User: How does a nanobody grip a surface where greasy side chains lie among charged ones? It has to cover the nonpolar patches without leaving buried charges unpartnered. The target is phosphoadenosine phosphosulfate reductase from Erythrobacter.

Target sequence: MIGLNGIAMLAACGAETGVQVDDAPVSNPAELEASLAADGQPAEGFYRAVDETGFVLIEELRSDGTYVFTDADGKLIEEGTYVQRTPQLPCFTPKAEGAVEKCYLDEIGEDGVWRTTDPDTGIVSVIERIEQL

Starting nanobody: QVQLQESGGGLVQPGGSLRLSCAASGTLANLYYLGWYRQAPGKERELVASITSSGYTNYAESVEGRFTISRDNVKNTLYLQMNSLKPEDTAMYYCRDLVRNSWGQGTQVTVSS

In silico complex, binder last:
Amino acid sequence: MIGLNGIAMLAACGAETGVQVDDAPVSNPAELEASLAADGQPAEGFYRAVDETGFVLIEELRSDGTYVFTDADGKLIEEGTYVQRTPQLPCFTPKAEGAVEKCYLDEIGEDGVWRTTDPDTGIVSVIERIEQL
Amino acid sequence: QVQLQESGGGLVQPGGSLRLSCAASGTLANLYYLGWYRQAPGKERELVASITSSGYTNYAESVEGRFTISRDNVKNTLYLQMNSLKPEDTAMYYCRDLVRNSWGQGTQVTVSS
């Protein structure tokens, strides 16, 4: 009878079988956390950032870790790679020779408004998720 | 408020070079997105080159490979190096802060045929 070693199958895991359990978990928990934005949702998606002058930046963050910034008319402003070092710390590296990573400070205030701060200038922009353009 | 002042225009022979400068006033001038525009007589103002604060550049196809935009963040100065100049590059050249929609007064570039 058992020789099914399967038994081993049953026994192997966990009870043997696996309790599927452990075997199913997300393999990269840290990577998963690093992909979340300040609102706790996956960072991939489209955003509108508006600064105090009314300048609009449209942001596309892709699941492969690339980004594209355009103006309101769809003209390319910048592209490159990004990482969420924390949900409050999105970091962007433009696709350019000698580029340096730049990280912003993201917060959702008690008023529910998502703000991103340029740490070099202190300039604040308001962020909203938008539907795909 | 940020004021922009261009310099470096002039007369040059075809094949020559010029370097334009745009000085920004004010220590608050963290210029996120800057550009050079030009306007030839009878034509609309057109973008020549742009640069972000992170150093990402874009060029009009007509100048790519001949013109180089750069910025000096310590001096708050934008540059346009123009090489291999052609008569069709003759125009008034303007620097622009694309975030604040602020323009300089312009500097004339004339390439004599």

Model: The site is mostly strands, with some adjoining loops. The structures here are models, so every effect on binding is a prediction. Numbering runs sequentially along each chain, not by an antibody scheme. Mutations are always in the binder, and each mutant is compared with the reference, the best design so far.

User: Binder Y33, in CDR1, packs against target F55 and I77. With Y33K, is binding tightened or loosened?

Model: Loosened greatly, by the look of the prediction. No reliable pose emerges. Lysine probably suits those nonpolar neighbours poorly, bringing a charge where a ring lay.

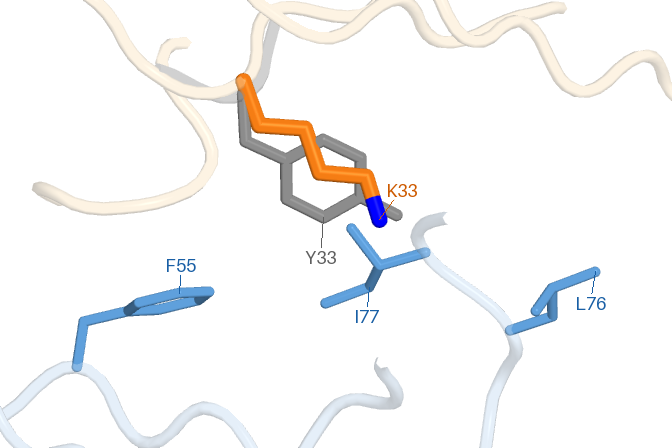
Y33K overlaid on the reference pose near target F55 and I77, with the old side chain gray, the new orange and target residues blue. Only one of the repeated predictions is pictured each time, with dashes for its possible hydrogen bonds; the text goes by what most predictions agree on, which may be fewer bonds.

User: Y32 in CDR1 rests on target I123. Y56 in CDR2 lies along target L76 to E79, P94 and K95, hydrogen-bonding to E79. How is binding affected by Y32M with Y56F?

Model: Very negatively, in the model, which cannot place the binder with confidence. One ring and both hydroxyls go at once, so the blame cannot be assigned.

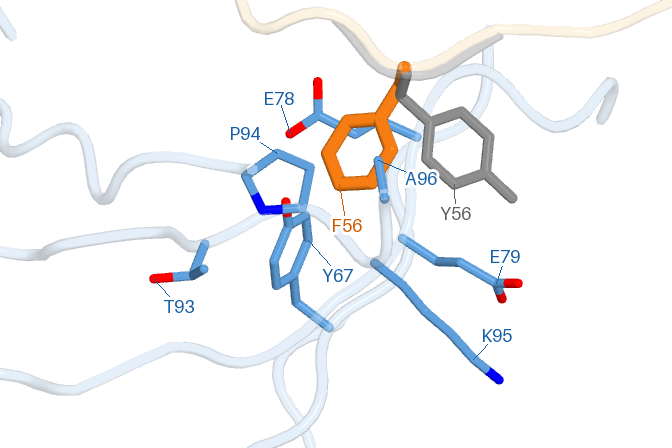
Y56F overlaid on the reference pose near target E79, P94 and K95.

User: N30 in CDR1 packs on target T121. Give me a call on N30S with Y56F: keep, cut or indifferent?

Model: Keep; predicted binding improves, making this the reference. F56 retains the packing without the bond to target E79. S30 grazes target I123, while Y32 moves from there to target F55. Phenylalanine is evidently tolerated at 56, which casts suspicion on Y32M in the previous mutant.

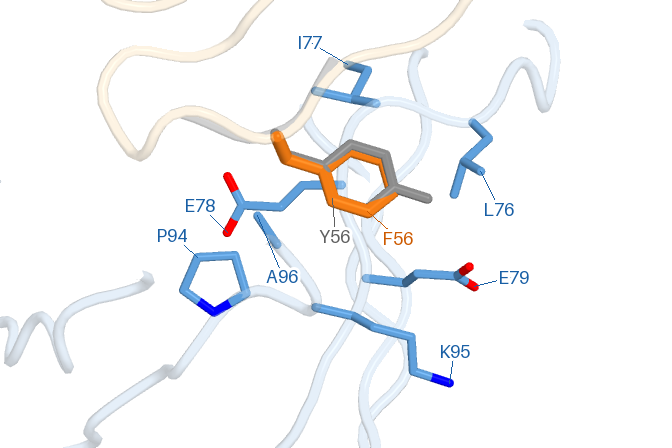
Y56F beside target L76, I77, E79 and P94.

User: S54 in CDR2 hydrogen-bonds to target E78 and touches P94. V99 in CDR3 packs on target F55. If the reference acquires S54V and V99W, which way does binding move?

Model: Sharply downward, most likely, with no dependable pose predicted. Valine cannot replace the hydroxyl's bond, and tryptophan may be too bulky; either could be responsible.

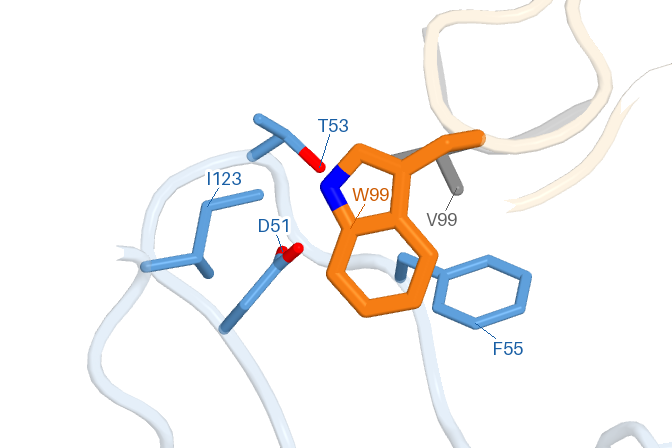
V99W overlaid on the reference pose near target T53 and F55.

User: S30 skims target I123, Y32 packs on target F55, S53 brushes target K102, and F56 covers the patch around target P94. Where does S30G, Y32R, S53D and F56G land relative to the reference?

Model: Below it, as modelled, and the pose shifts. R32 forms a salt bridge with target D51, and D53 with target K102, though D53 also nears the like-charged target D118. G30 and G56 make only glancing contact. S54 trades its bond to target E78 for a backbone bond to target V100. The new charge pairs apparently cannot repay the lost ring packing.

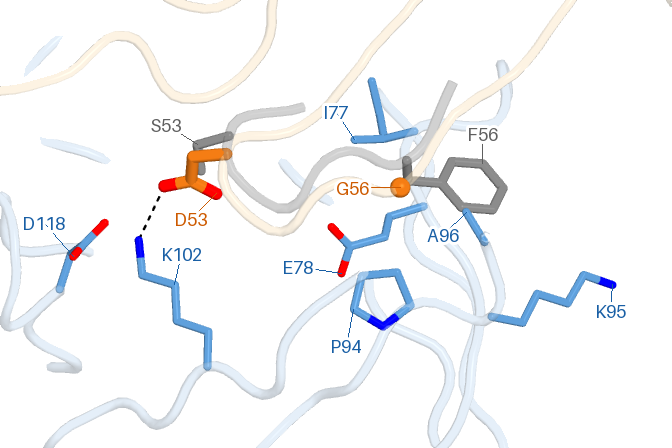
F56G and S53D near target P94, K102 and D118.

User: T52 in CDR2 packs on target I77 and hydrogen-bonds to E78, and Y32 still meets target F55. Do Y32R and T52D tighten or loosen binding?

Model: They are predicted to loosen it severely, leaving no credible pose. Aspartate may repel target E78, although the loss of Y32 could also matter.

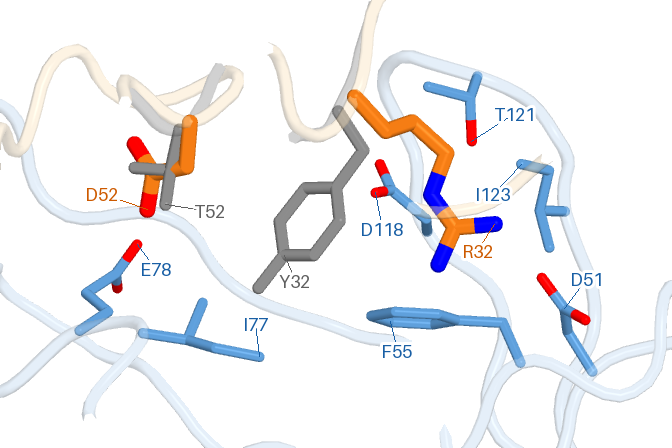
Y32R and T52D overlaid on the reference pose near target F55, I77 and E78.

User: Y32 and V99 both lean on target F55. How is binding affected by Y32F with V99L?

Model: Negatively, and by a lot, in the prediction. Conservative as the mutations look, the binder finds no clear placement. The missing hydroxyl or leucine's different shape might explain it.

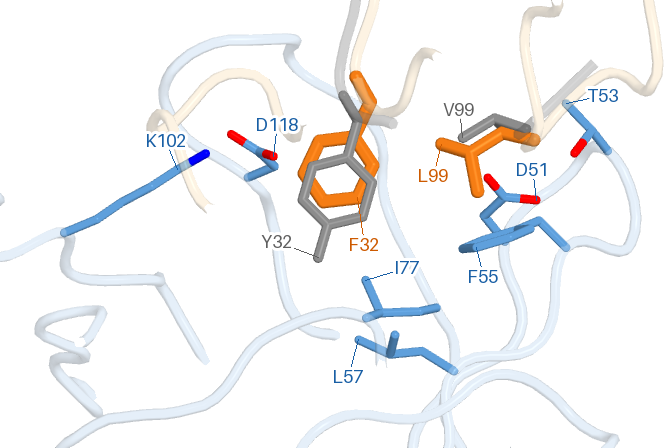
Y32F and V99L overlaid on the reference pose near target T53 and F55.

User: S54 bonds to target E78 beside P94. Your call on S54T alone?

Model: Keep; computed binding improves, and this becomes the reference. T54 preserves the hydrogen bond and the contact with target P94, and also packs on target K102. Its extra methyl probably fills space while the hydroxyl continues to serve the carboxylate.

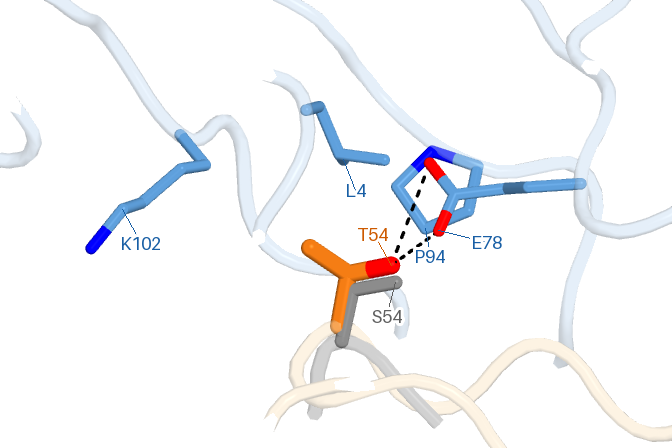
S54T beside target E78, P94 and K102.

User: F56 lies along target L76 to E79, P94 and K95, and V99 on target F55. Suppose the reference acquires F56Y and V99I: which way does binding go?

Model: Steeply downward, the model suggests. Y56 regains the bond to target E79 and I99 packs on target F55, but Y32 loses its hold there. Those contacts hardly explain so large a drop.

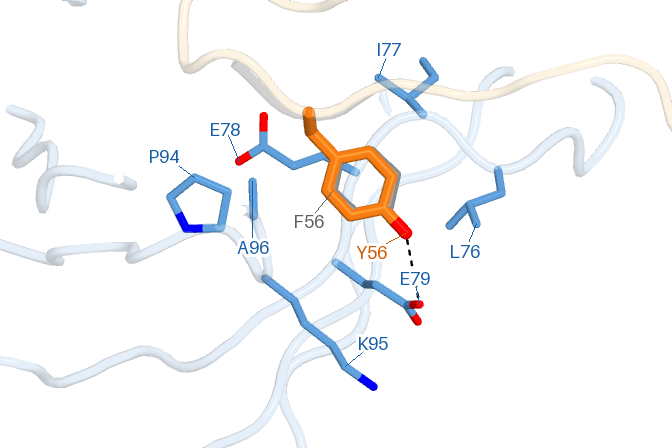
F56Y beside target I77, E79 and P94.

User: Where does V99I alone land, at that same contact with target F55?

Model: Below the reference, by prediction, though less far. Y32 again leaves target F55, so the larger I99 may crowd it out in this setting. The comparison suggests F56Y deepens the previous loss despite its hydrogen bond.

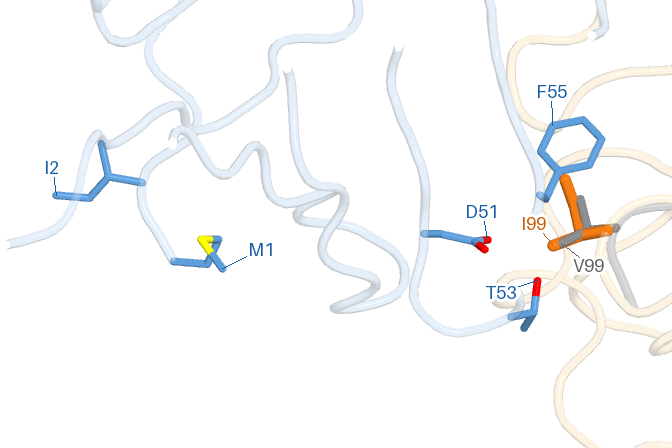
V99I beside target D51, T53 and F55.

User: Y32 sits on target F55, and R100 in CDR3 lightly brushes target T53 and I123. With Y32M and R100D, is binding tighter or looser?

Model: Much looser, it appears from the model, which settles on no trustworthy pose. Methionine lacks the flat ring, and an added negative charge may be unwelcome on this acidic target.

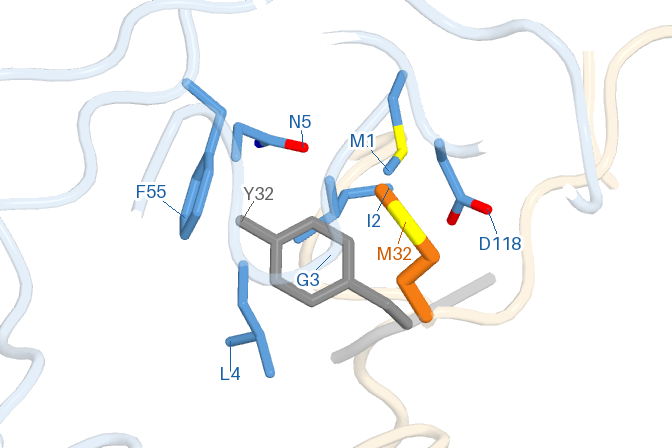
Y32M overlaid on the reference pose near target F55 and D118.

User: Y32 and Y33 share target F55, and Y33 also reaches target I77. What do Y32W and Y33D do to binding?

Model: They are expected to harm it badly, and no convincing complex forms. Aspartate against nonpolar side chains is a plausible cause, but tryptophan's bulk cannot be excluded.

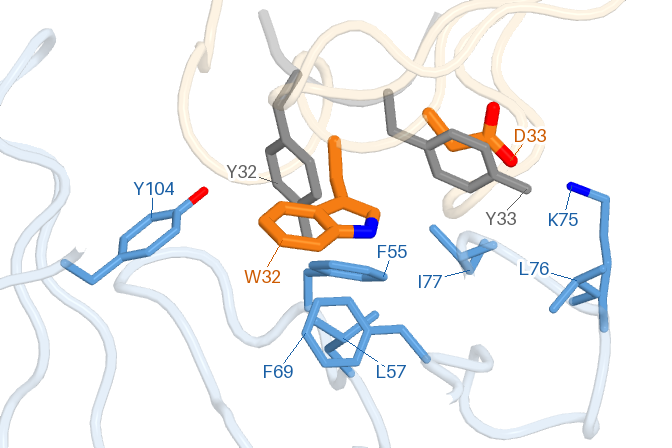
Y32W and Y33D near target F55, F69 and I77.

User: S30 now rests on target T121, and F56 on the patch around target P94. In CDR3, L98 grazes target F55 and V99 packs on it. Keep, cut or indifferent for S30N, F56Y, L98F and V99I?

Model: Keep; modelled binding improves, and all are carried into the reference. N30 hydrogen-bonds to target D51 and packs on I123, Y56 bonds to target E79, and I99 spans target T53 and F55. Y32 leaves target F55 but now bonds to target E78. Since F56Y with V99I fares badly on its own, S30N, L98F or both seem to change the setting, although F98 itself scarcely meets target F55.

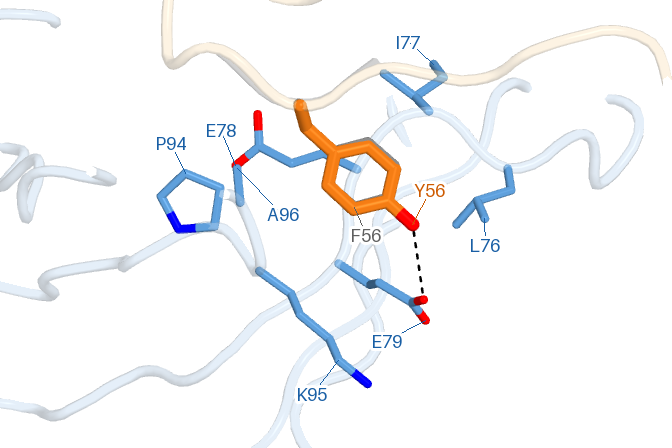
F56Y beside target E78, E79, P94 and K95.

User: Y32 now packs on target I77 and bonds to E78, while F98 skims target F55. If the reference takes Y32G and F98W, where does binding head?

Model: Far downward, most likely; the predicted pose is unreliable. Glycine supplies neither packing nor a hydroxyl, and tryptophan may crowd CDR3.

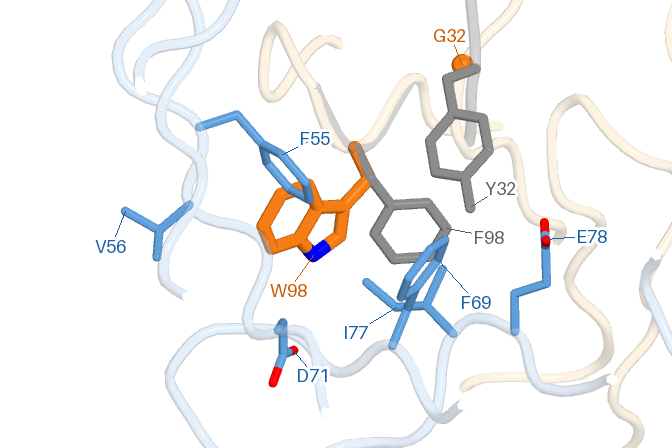
F98W and Y32G overlaid on the reference pose near target F55, I77 and E78.

User: Y32 and Y56 bond to target E78 and E79 respectively. In CDR2, G55 grazes target A96, and N58 target L76 and I77. Where does Y32D, G55A, Y56H and N58L land?

Model: Far below the reference in the computation, without a well-defined pose. Aspartate could repel target E78 and histidine offers less surface than tyrosine, but no mutation is isolated.

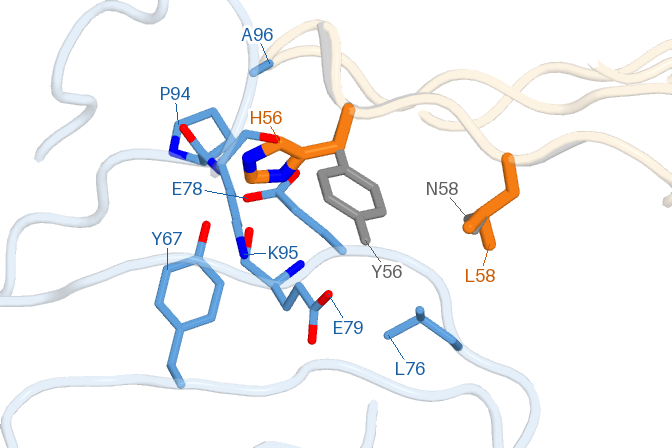
Y56H and N58L overlaid on the reference pose near target L76, E79 and P94.

User: Y33 and T52 both pack on target I77, and T52 bonds to target E78. Do Y33R and T52I tighten or loosen binding?

Model: They loosen it markedly, going by the model, which gives no firm placement. A charge again replaces the ring at 33, and isoleucine cannot bond to the carboxylate; both may contribute.

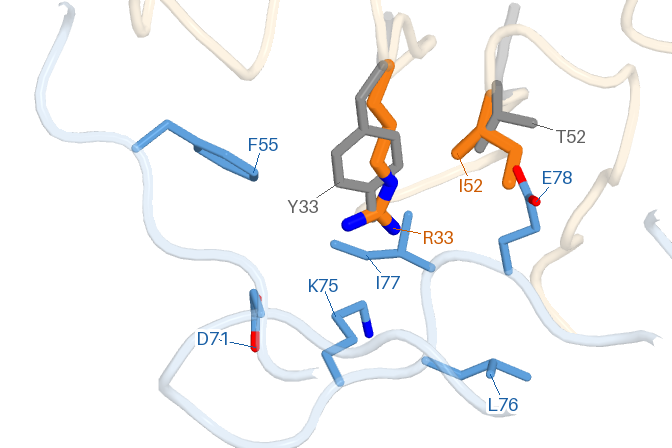
Y33R and T52I overlaid on the reference pose near target I77 and E78.

User: I99 packs against target T53 and F55. How is binding affected by I99L?

Model: Very negatively, as predicted; this mutation alone leaves the pose in doubt. Leucine matches isoleucine in size, so shape probably matters: valine and isoleucine both branch next to the backbone. That may also account for the earlier V99L mutant.

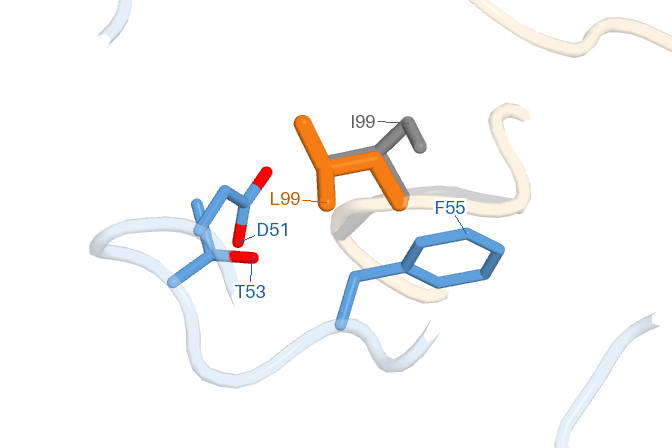
I99L overlaid on the reference pose near target T53 and F55.

User: N30 bonds to target D51, Y32 to target E78, G55 brushes target A96, and I99 covers target T53 and F55. Your call on N30K, Y32L, G55S and I99S?

Model: Cut; predicted binding worsens greatly, with no secure pose. Losing the hydroxyl at 32 and the nonpolar bulk at 99 could outweigh any attraction between lysine and target D51.

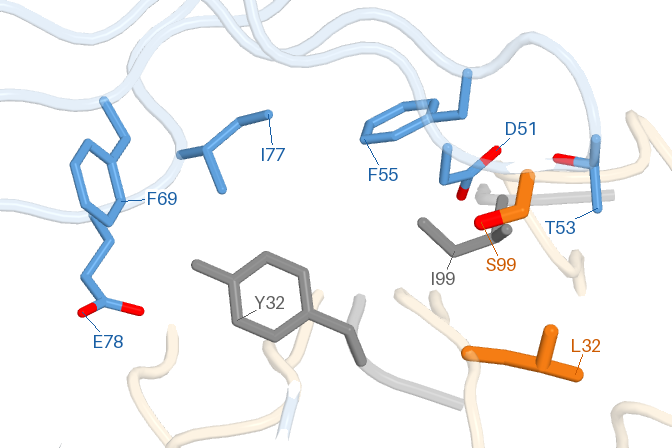
I99S and Y32L near target F55, I77 and E78.

User: Which design is best overall, and what does this target want?

Model: The best differs from the start by S54T, L98F and V99I. It is predicted to bind far better, with a confidently modelled interface.

Final nanobody: QVQLQESGGGLVQPGGSLRLSCAASGTLANLYYLGWYRQAPGKERELVASITSTGYTNYAESVEGRFTISRDNVKNTLYLQMNSLKPEDTAMYYCRDFIRNSWGQGTQVTVSS

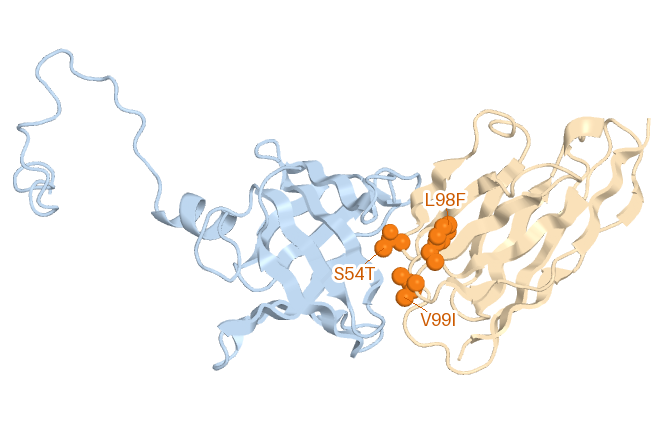
The final complex, with the target pale blue, the binder pale orange and side chains that differ from the start as orange spheres.

The predictions favor nonpolar packing edged with neutral hydrogen-bond donors. Binder Y32, Y33 and T52 cover target I77, while the hydroxyls of Y32, T52 and T54 serve target E78. Position 56 suits a ring across target L76 to E79, P94 and K95, with tyrosine or phenylalanine preferred according to the setting. Position 99 suits valine or isoleucine against target F55; isoleucine succeeds in the design where N30 bonds to target D51 and F98 is present.

They argue against charge at 33, leucine at 99, and giving up Y32 or the hydroxyls at 52 and 54, although the evidence for those last three positions comes from combined mutations. New salt bridges look like a poor trade for ring packing.